# Side-chain swaps in a nanobody against a DUF4180 protein

The starting design was a 124-residue nanobody, modelled against a largely helical face of a DUF4180 domain-containing protein from Chloroflexota.

Target sequence: MNYTLISTGNRSFLACSPDGPDSRVQSERDALDLVAACGENGTENLLLPAGCLNEDFFRLSTGLAGAILLKFSNYHIRCALVLSSEQAHRGRFAELVLEANRRNRELHFFTRSAEAERWLIDEGG

Starting nanobody: EVQLVESGGGVVQPGGSLRLSCAASGFNFAIFGMEWVRQAPGKGPEWVSSILPLGLGTLYADSVKGRFTISRDNSKNTLYLQMNSLRPEDTALYYCARGNGDGPNPDDDDFDYSSQGTLVTVSS

Predicted complex (target, then binder):
């Protein structure tokens, strides 16, 4: 998992990028490692591309999405997830995308990276 | 030792209401999606409703949308289905499940755990 701290004015976010399937988030421990990486870089804002997530994240019945998102919520991480169009419209996961974007202030899904970055920088500030 | 135990079934007149409950134990309830499924006499299982992890959202089959409400209480590890405006075609064995599904057809979902079911009969 590669991290890049991006700062614009007095706002910042940690951008993740995949460096292979072994670096994908697949557990609560991996979510806590991301929380720690945010803290080490002095930010609460996280940009997380879908390529950084194990495929089980998109199968809601596995519990992986719930486990990861609960940790982000408990540690007040603002997370923008960037999905493919196919992932954003996948079965029951598509409803999670719609509900989070409508109601949640700390979790939003996007299909374009630029929109996610704007949300992380402009929200709350 | 995942256990799902449902209750609340019975006989009700058309237009009536019932509330089903499903008590969960043996797993971290809040992080899983949960589902209600029904099986009418002589038919295969039919997906009814799903609730997302952490209460992040709900989904309904077209046949029940606007009449049924799925909810959960994570502090009590309990899943609910409020069924209003019941019709004779809602007559079925209803069971709750912790499903594996995000496939294109909810009726094809594999359940790793399901309850035994509670009978709902809607007749005059």

Numbering is sequential along each chain, without an antibody scheme. The binder's CDR1 lay along target S61–G63, G66 and A67, while CDR2 covered target leucines L60, L69, L70 and L96. Binder E35 and D109 formed salt bridges with target R92.

All structures and binding effects here were computed and would need experimental confirmation. Each variant was compared with the parent sequence, meaning the best design at that point.

## 1. D102A

D102A was predicted to weaken binding. Binder D102 had rested against target R59, and the variant could not be placed reliably. Alanine probably removed a useful polar group near that arginine.

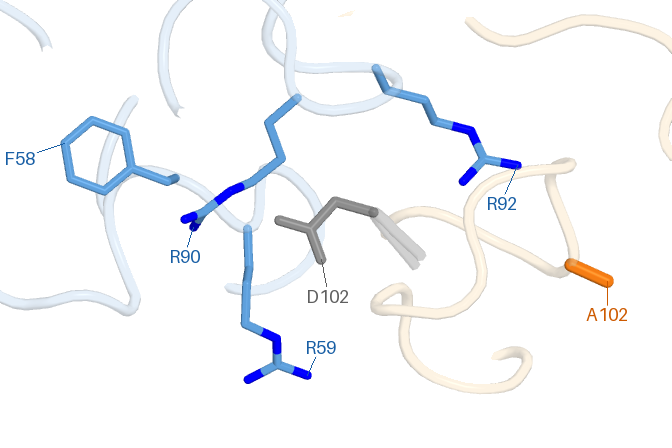
D102A overlaid on the parent pose, with the old side chain gray, the new one orange, and target F58, R59, R90 and R92 blue. Here and below, any dashes link polar atoms that lie close in one sampled model; the text follows the consensus of the predictions, so the two can differ.

## 2. P53E

Predicted affinity was lower with P53E in CDR2. Proline had contacted target L60, whereas glutamate's position was uncertain. A charge may suit this nonpolar spot poorly, or the loop may need proline's rigidity.

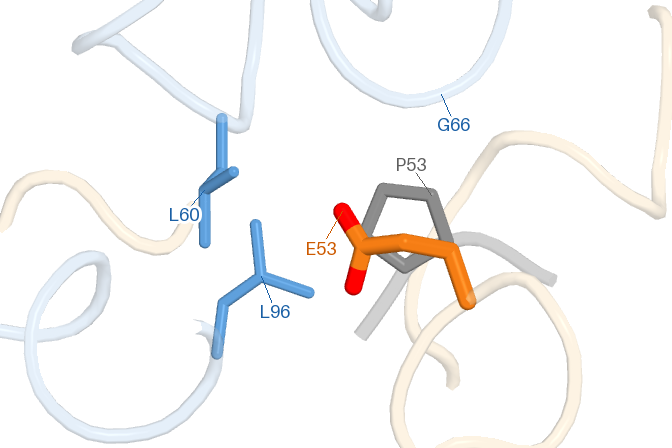
P53E beside target L60, G66 and L96.

## 3. S50G, L52T and D102S

Together, S50G, L52T and D102S ranked far lower. Binder S50 had hydrogen-bonded to target R92, L52 had met target E95 and L96, and D102 had touched target R59. No dependable pose emerged, and the loss could not be assigned to any one of the smaller side chains.

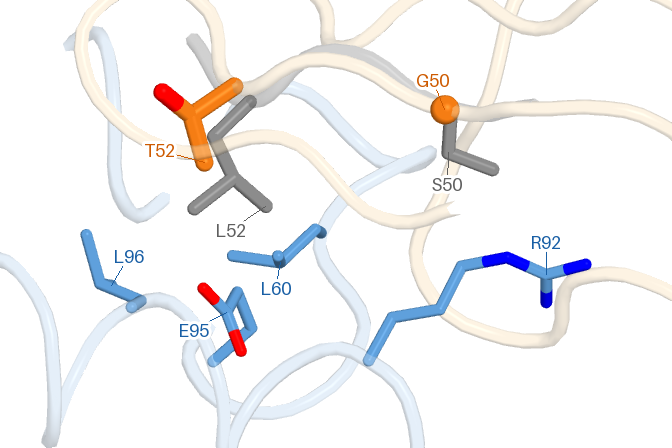
L52T and S50G overlaid on the parent pose, with target L60, R92, E95 and L96.

## 4. L59D

The CDR2 swap L59D was predicted to be deleterious. Leucine had lain against target R92 and E95. The new arrangement was unresolved, but aspartate offers less nonpolar surface and might be repelled by E95.

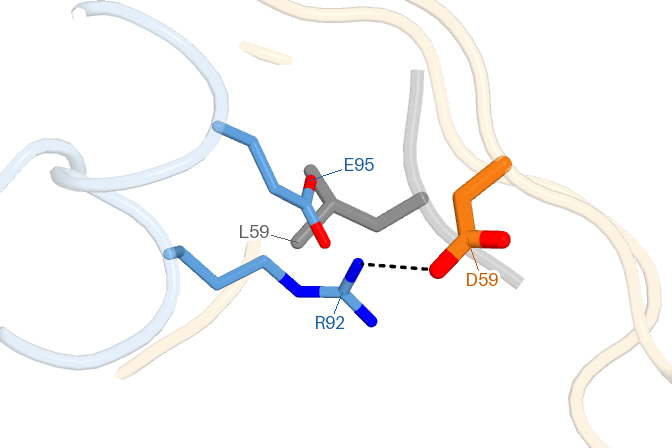
L59D beside target R92 and E95.

## 5. I31K

I31K in CDR1 was predicted to diminish binding sharply. Isoleucine had sat against target G66 and A67, small helix residues that allow a close nonpolar approach. Lysine gave no reliable pose, perhaps because its charge was poorly accommodated there.

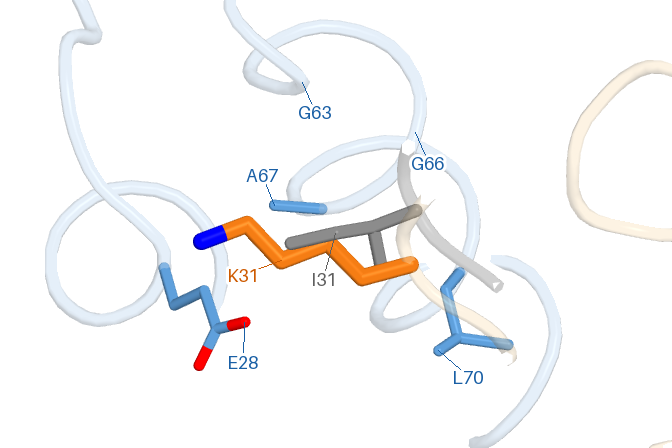
I31K with target E28, G63, G66, A67 and L70.

## 6. E35W

The E35W variant ranked lower. This CDR1 glutamate had paired with target R92, a salt bridge that tryptophan cannot form. Added bulk may also have mattered, although the complex was too uncertain to tell.

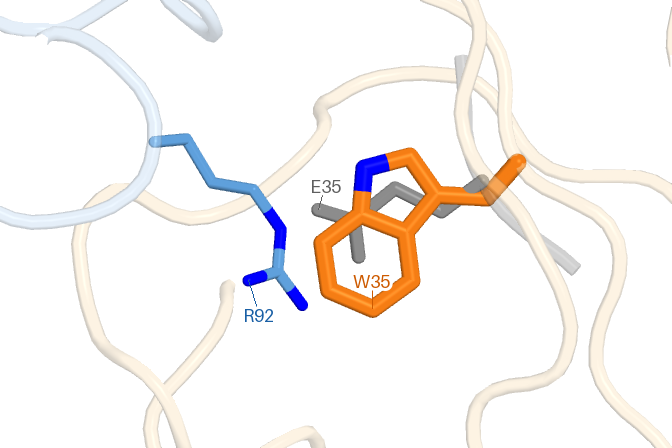
E35W beside target R92.

## 7. G33Q

G33Q in CDR1 was predicted to boost binding greatly. Glycine had only grazed target L60, and glutamine only grazed L60 and R92. Elsewhere, however, binder I31 gained contact with target G63, and binder D102 gained hydrogen bonds to the backbone of target L60 and S61. The benefit may therefore have come from better seating of neighbouring loops. This variant became the parent sequence.

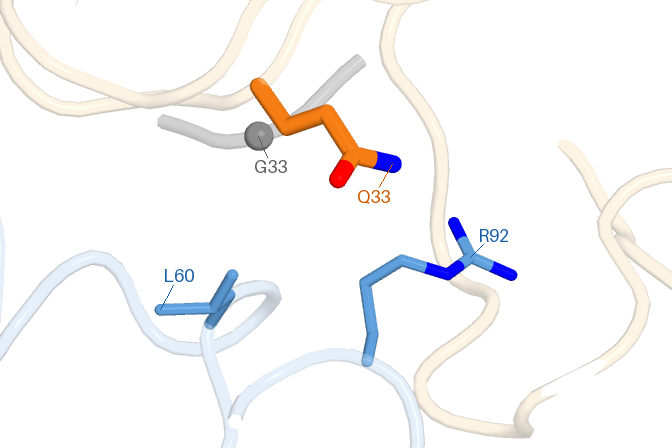
G33Q beside target L60 and R92.

## 8. D102S

With D102S alone, predicted affinity was much lower. Binder D102 had contacted target R59 and hydrogen-bonded to target S61 and the backbones of L60, S61 and R92. The serine variant had no trustworthy pose. Like alanine, serine lacks the reach and charge that this network apparently required.

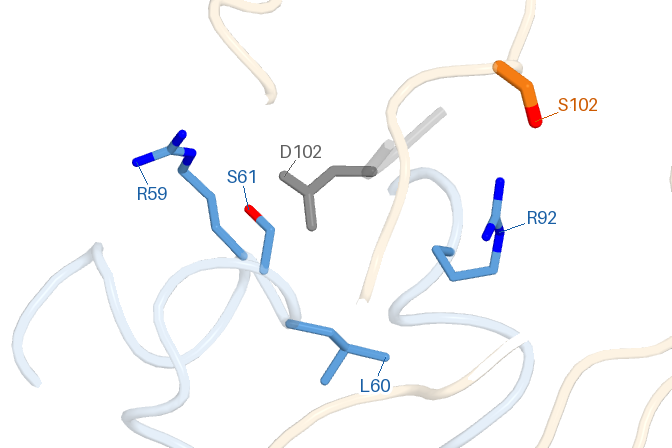
D102S overlaid on the parent pose, with target R59, L60, S61 and R92.

## 9. I31D

I31D was predicted to be strongly deleterious. Isoleucine had covered target G63, G66 and A67, while aspartate could not be placed with confidence. Both charges had now fared badly here, suggesting a need for nonpolar packing.

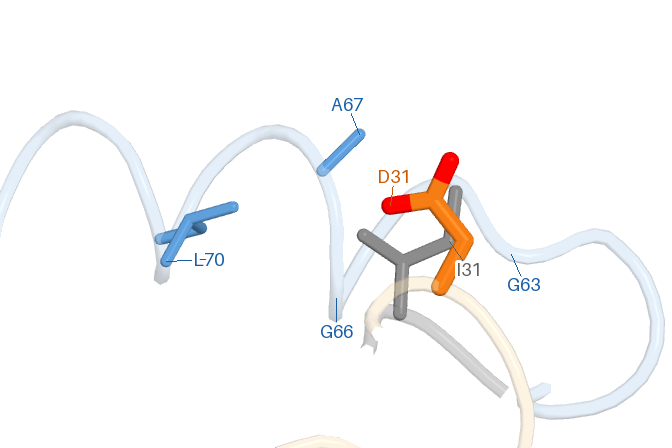
I31D overlaid on the parent pose, with target G63, G66, A67 and L70.

## 10. F32L

F32L in CDR1 was predicted to be neutral. Phenylalanine had leaned on target G63, whereas leucine lightly brushed target L60, S61 and G63. The ring seemed dispensable, but the parent sequence was kept.

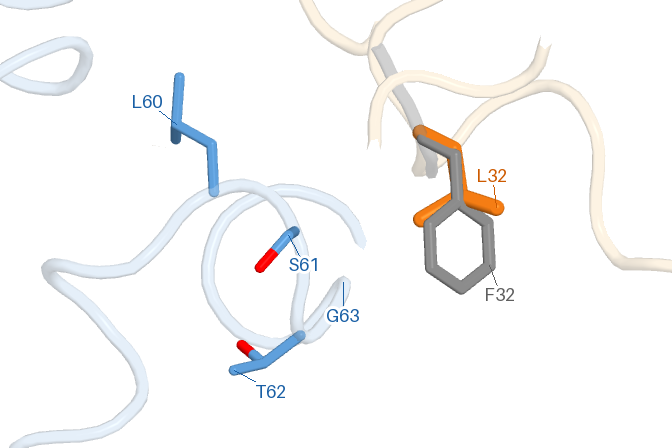
F32L with target L60, S61, T62 and G63.

## 11. G57Y

The CDR2 swap G57Y ranked much lower. Glycine had made only glancing contact with target E99, and tyrosine left the binding mode undefined. The contacts did not explain the loss, though the turn may need glycine's small size or flexibility.

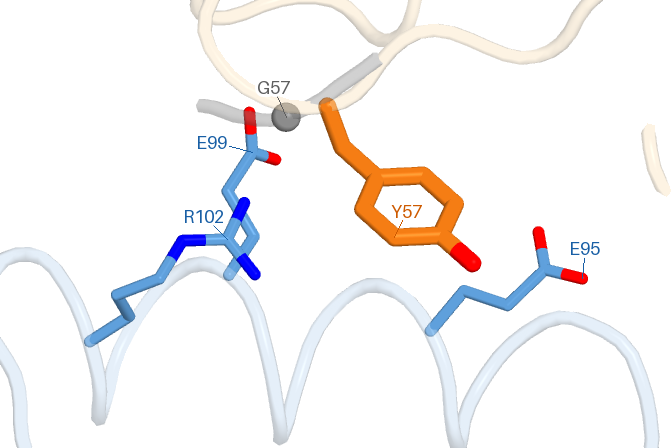
G57Y with target E95, E99 and R102.

## 12. L52F, G99D and F111Y

Combining L52F, G99D and F111Y was predicted to strengthen binding. In CDR2, F52 kept leucine's contacts with target E95 and L96 and added L60, R92 and E99. Binder position 99, formerly just brushing target S61, formed a salt bridge with target R92. Position 111 had no consistent target contact before or after.

Elsewhere, binder Q33 settled against target R92, binder L56 reached target L107, and the backbone of binder T58 hydrogen-bonded to target E99. The ring at 52 plausibly filled the site better, but no swap was isolated. All three were carried forward.

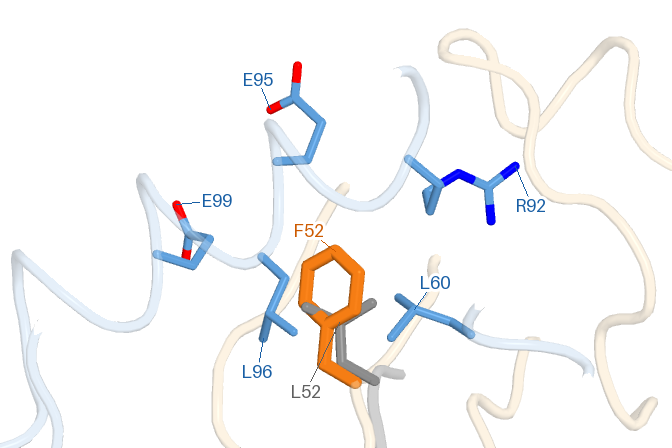
L52F among target L60, R92, E95, L96 and E99.

## 13. T58I

T58I in CDR2 was predicted to weaken binding greatly. Threonine had hydrogen-bonded to target R103 and, through its backbone, to target E99. Isoleucine, lacking a hydroxyl, merely skimmed E99, and binder F52 lost its packing there too. A regained salt bridge between binder E35 and target R92 apparently could not compensate.

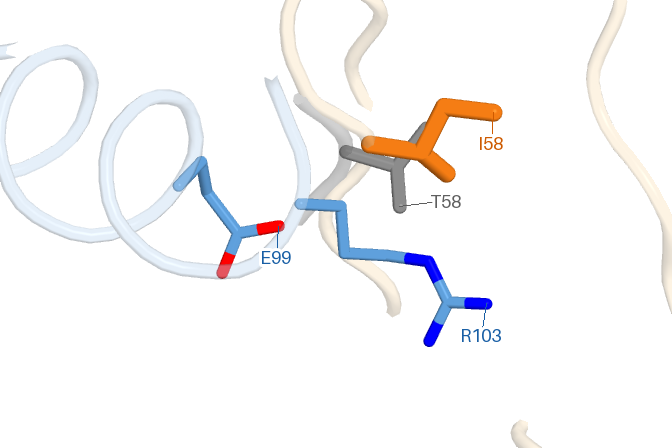
T58I beside target E99 and R103.

## 14. F52Y, T58K and D102S

Predicted affinity was far lower for F52Y, T58K and D102S together, and no reliable complex emerged. The swaps added a hydroxyl to the ring that had met target L60 and L96, put a positive charge where threonine had bonded target R103, and removed the carboxylate near target S61. D102S had been costly alone, so the other two could not be judged.

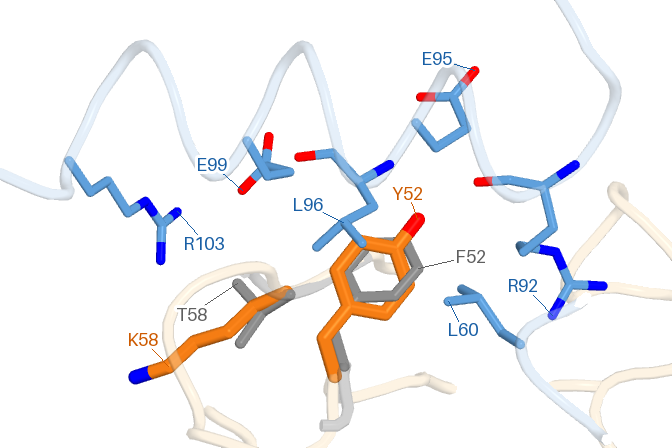
F52Y and T58K overlaid on the parent pose, with target L60, R92, E95, L96, E99 and R103.

## 15. L56T

L56T in CDR2 was predicted to diminish binding severely. Leucine had nestled against target L96 and L107. Threonine's placement was uncertain, but a shorter, more polar side chain would probably cover these leucines poorly.

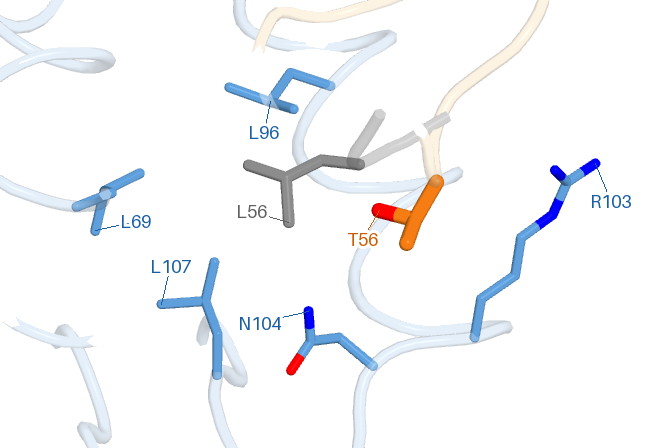
L56T overlaid on the parent pose, with target L69, L96, R103, N104 and L107.

## 16. F32Y, F52L and D99G

The variant carrying F32Y, F52L and D99G ranked lower. Binder Y32 still met target G63, but L52 retained only target E95 and L96, and G99 traded the salt bridge to target R92 for a faint touch on S61. The contacts that binder Q33, L56 and T58 had gained in variant 12 also disappeared. This pointed toward the two reversions, without separating them or excluding an effect of F32Y.

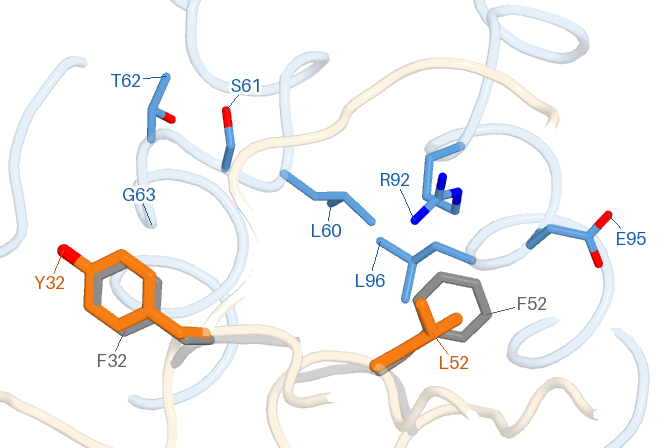
F52L and F32Y with target L60, S61, T62, G63, R92, E95 and L96.

## 17. D99N

D99N was predicted to be beneficial. The binder's aspartate had formed a salt bridge with target R92, whereas asparagine only brushed target S61 and R92. Meanwhile, binder E35 regained its own bridge to R92. A neutral amide may have eased competition among the acids around that arginine. This variant became the parent sequence.

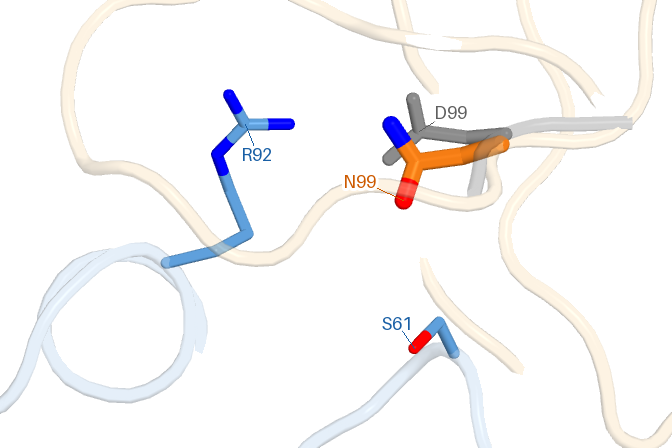
D99N beside target S61 and R92.

## 18. P104D

P104D gave much lower predicted affinity. Proline had rested on target G91, in a loop, and aspartate kept that contact while adding a hydrogen bond to its backbone. The contacts did not account for the drop, which might reflect lost rigidity or excess negative charge.

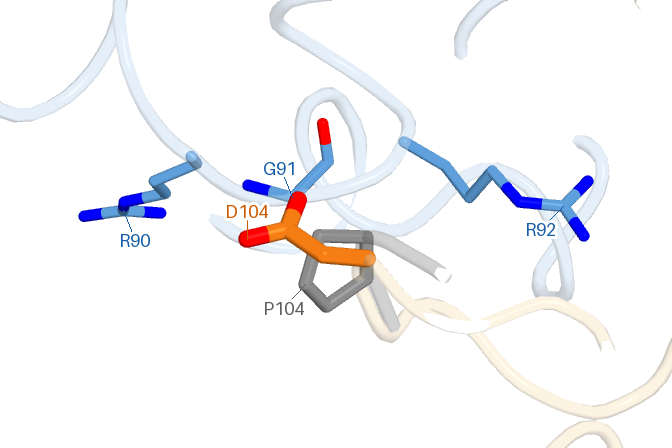
P104D with target R90, G91 and R92.

## The final design and the target's preferences

Variant 17 was the best overall and ranked far higher than the start, with a confidently predicted interface. It carried G33Q, L52F, G99N and F111Y.

Final nanobody: EVQLVESGGGVVQPGGSLRLSCAASGFNFAIFQMEWVRQAPGKGPEWVSSIFPLGLGTLYADSVKGRFTISRDNSKNTLYLQMNSLRPEDTALYYCARNNGDGPNPDDDDYDYSSQGTLVTVSS

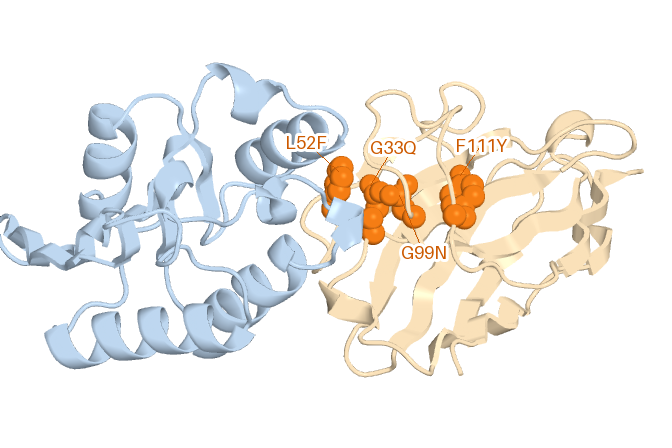
The final complex, with the target pale blue, the binder pale orange, and side chains that differ from the start as orange spheres.

The predictions favored nonpolar cover for the target's helices: binder I31 over target G66 and A67, F52 against target L60 and L96, and L56 against target L96 and L107. Binder P53, L59 and the untested L54 completed this surface. Phenylalanine at 52 was supported only in combination with other swaps.

They also favored specific polar partners: binder D102 for the target's L60–S61 segment, T58 for target E99 and R103, and E35, alongside the untested D109, for target R92. Nearby, glutamine was preferred to glycine at binder position 33, and asparagine to aspartate at 99. Position 32 tolerated leucine.

In the binder, the predictions argued against charges at 31, acids at 53, 59 or 104, bulky rings at 35 or 57, threonine at 56, isoleucine at 58, and smaller side chains at 102. An added hydrogen bond or salt bridge did not by itself ensure higher predicted affinity.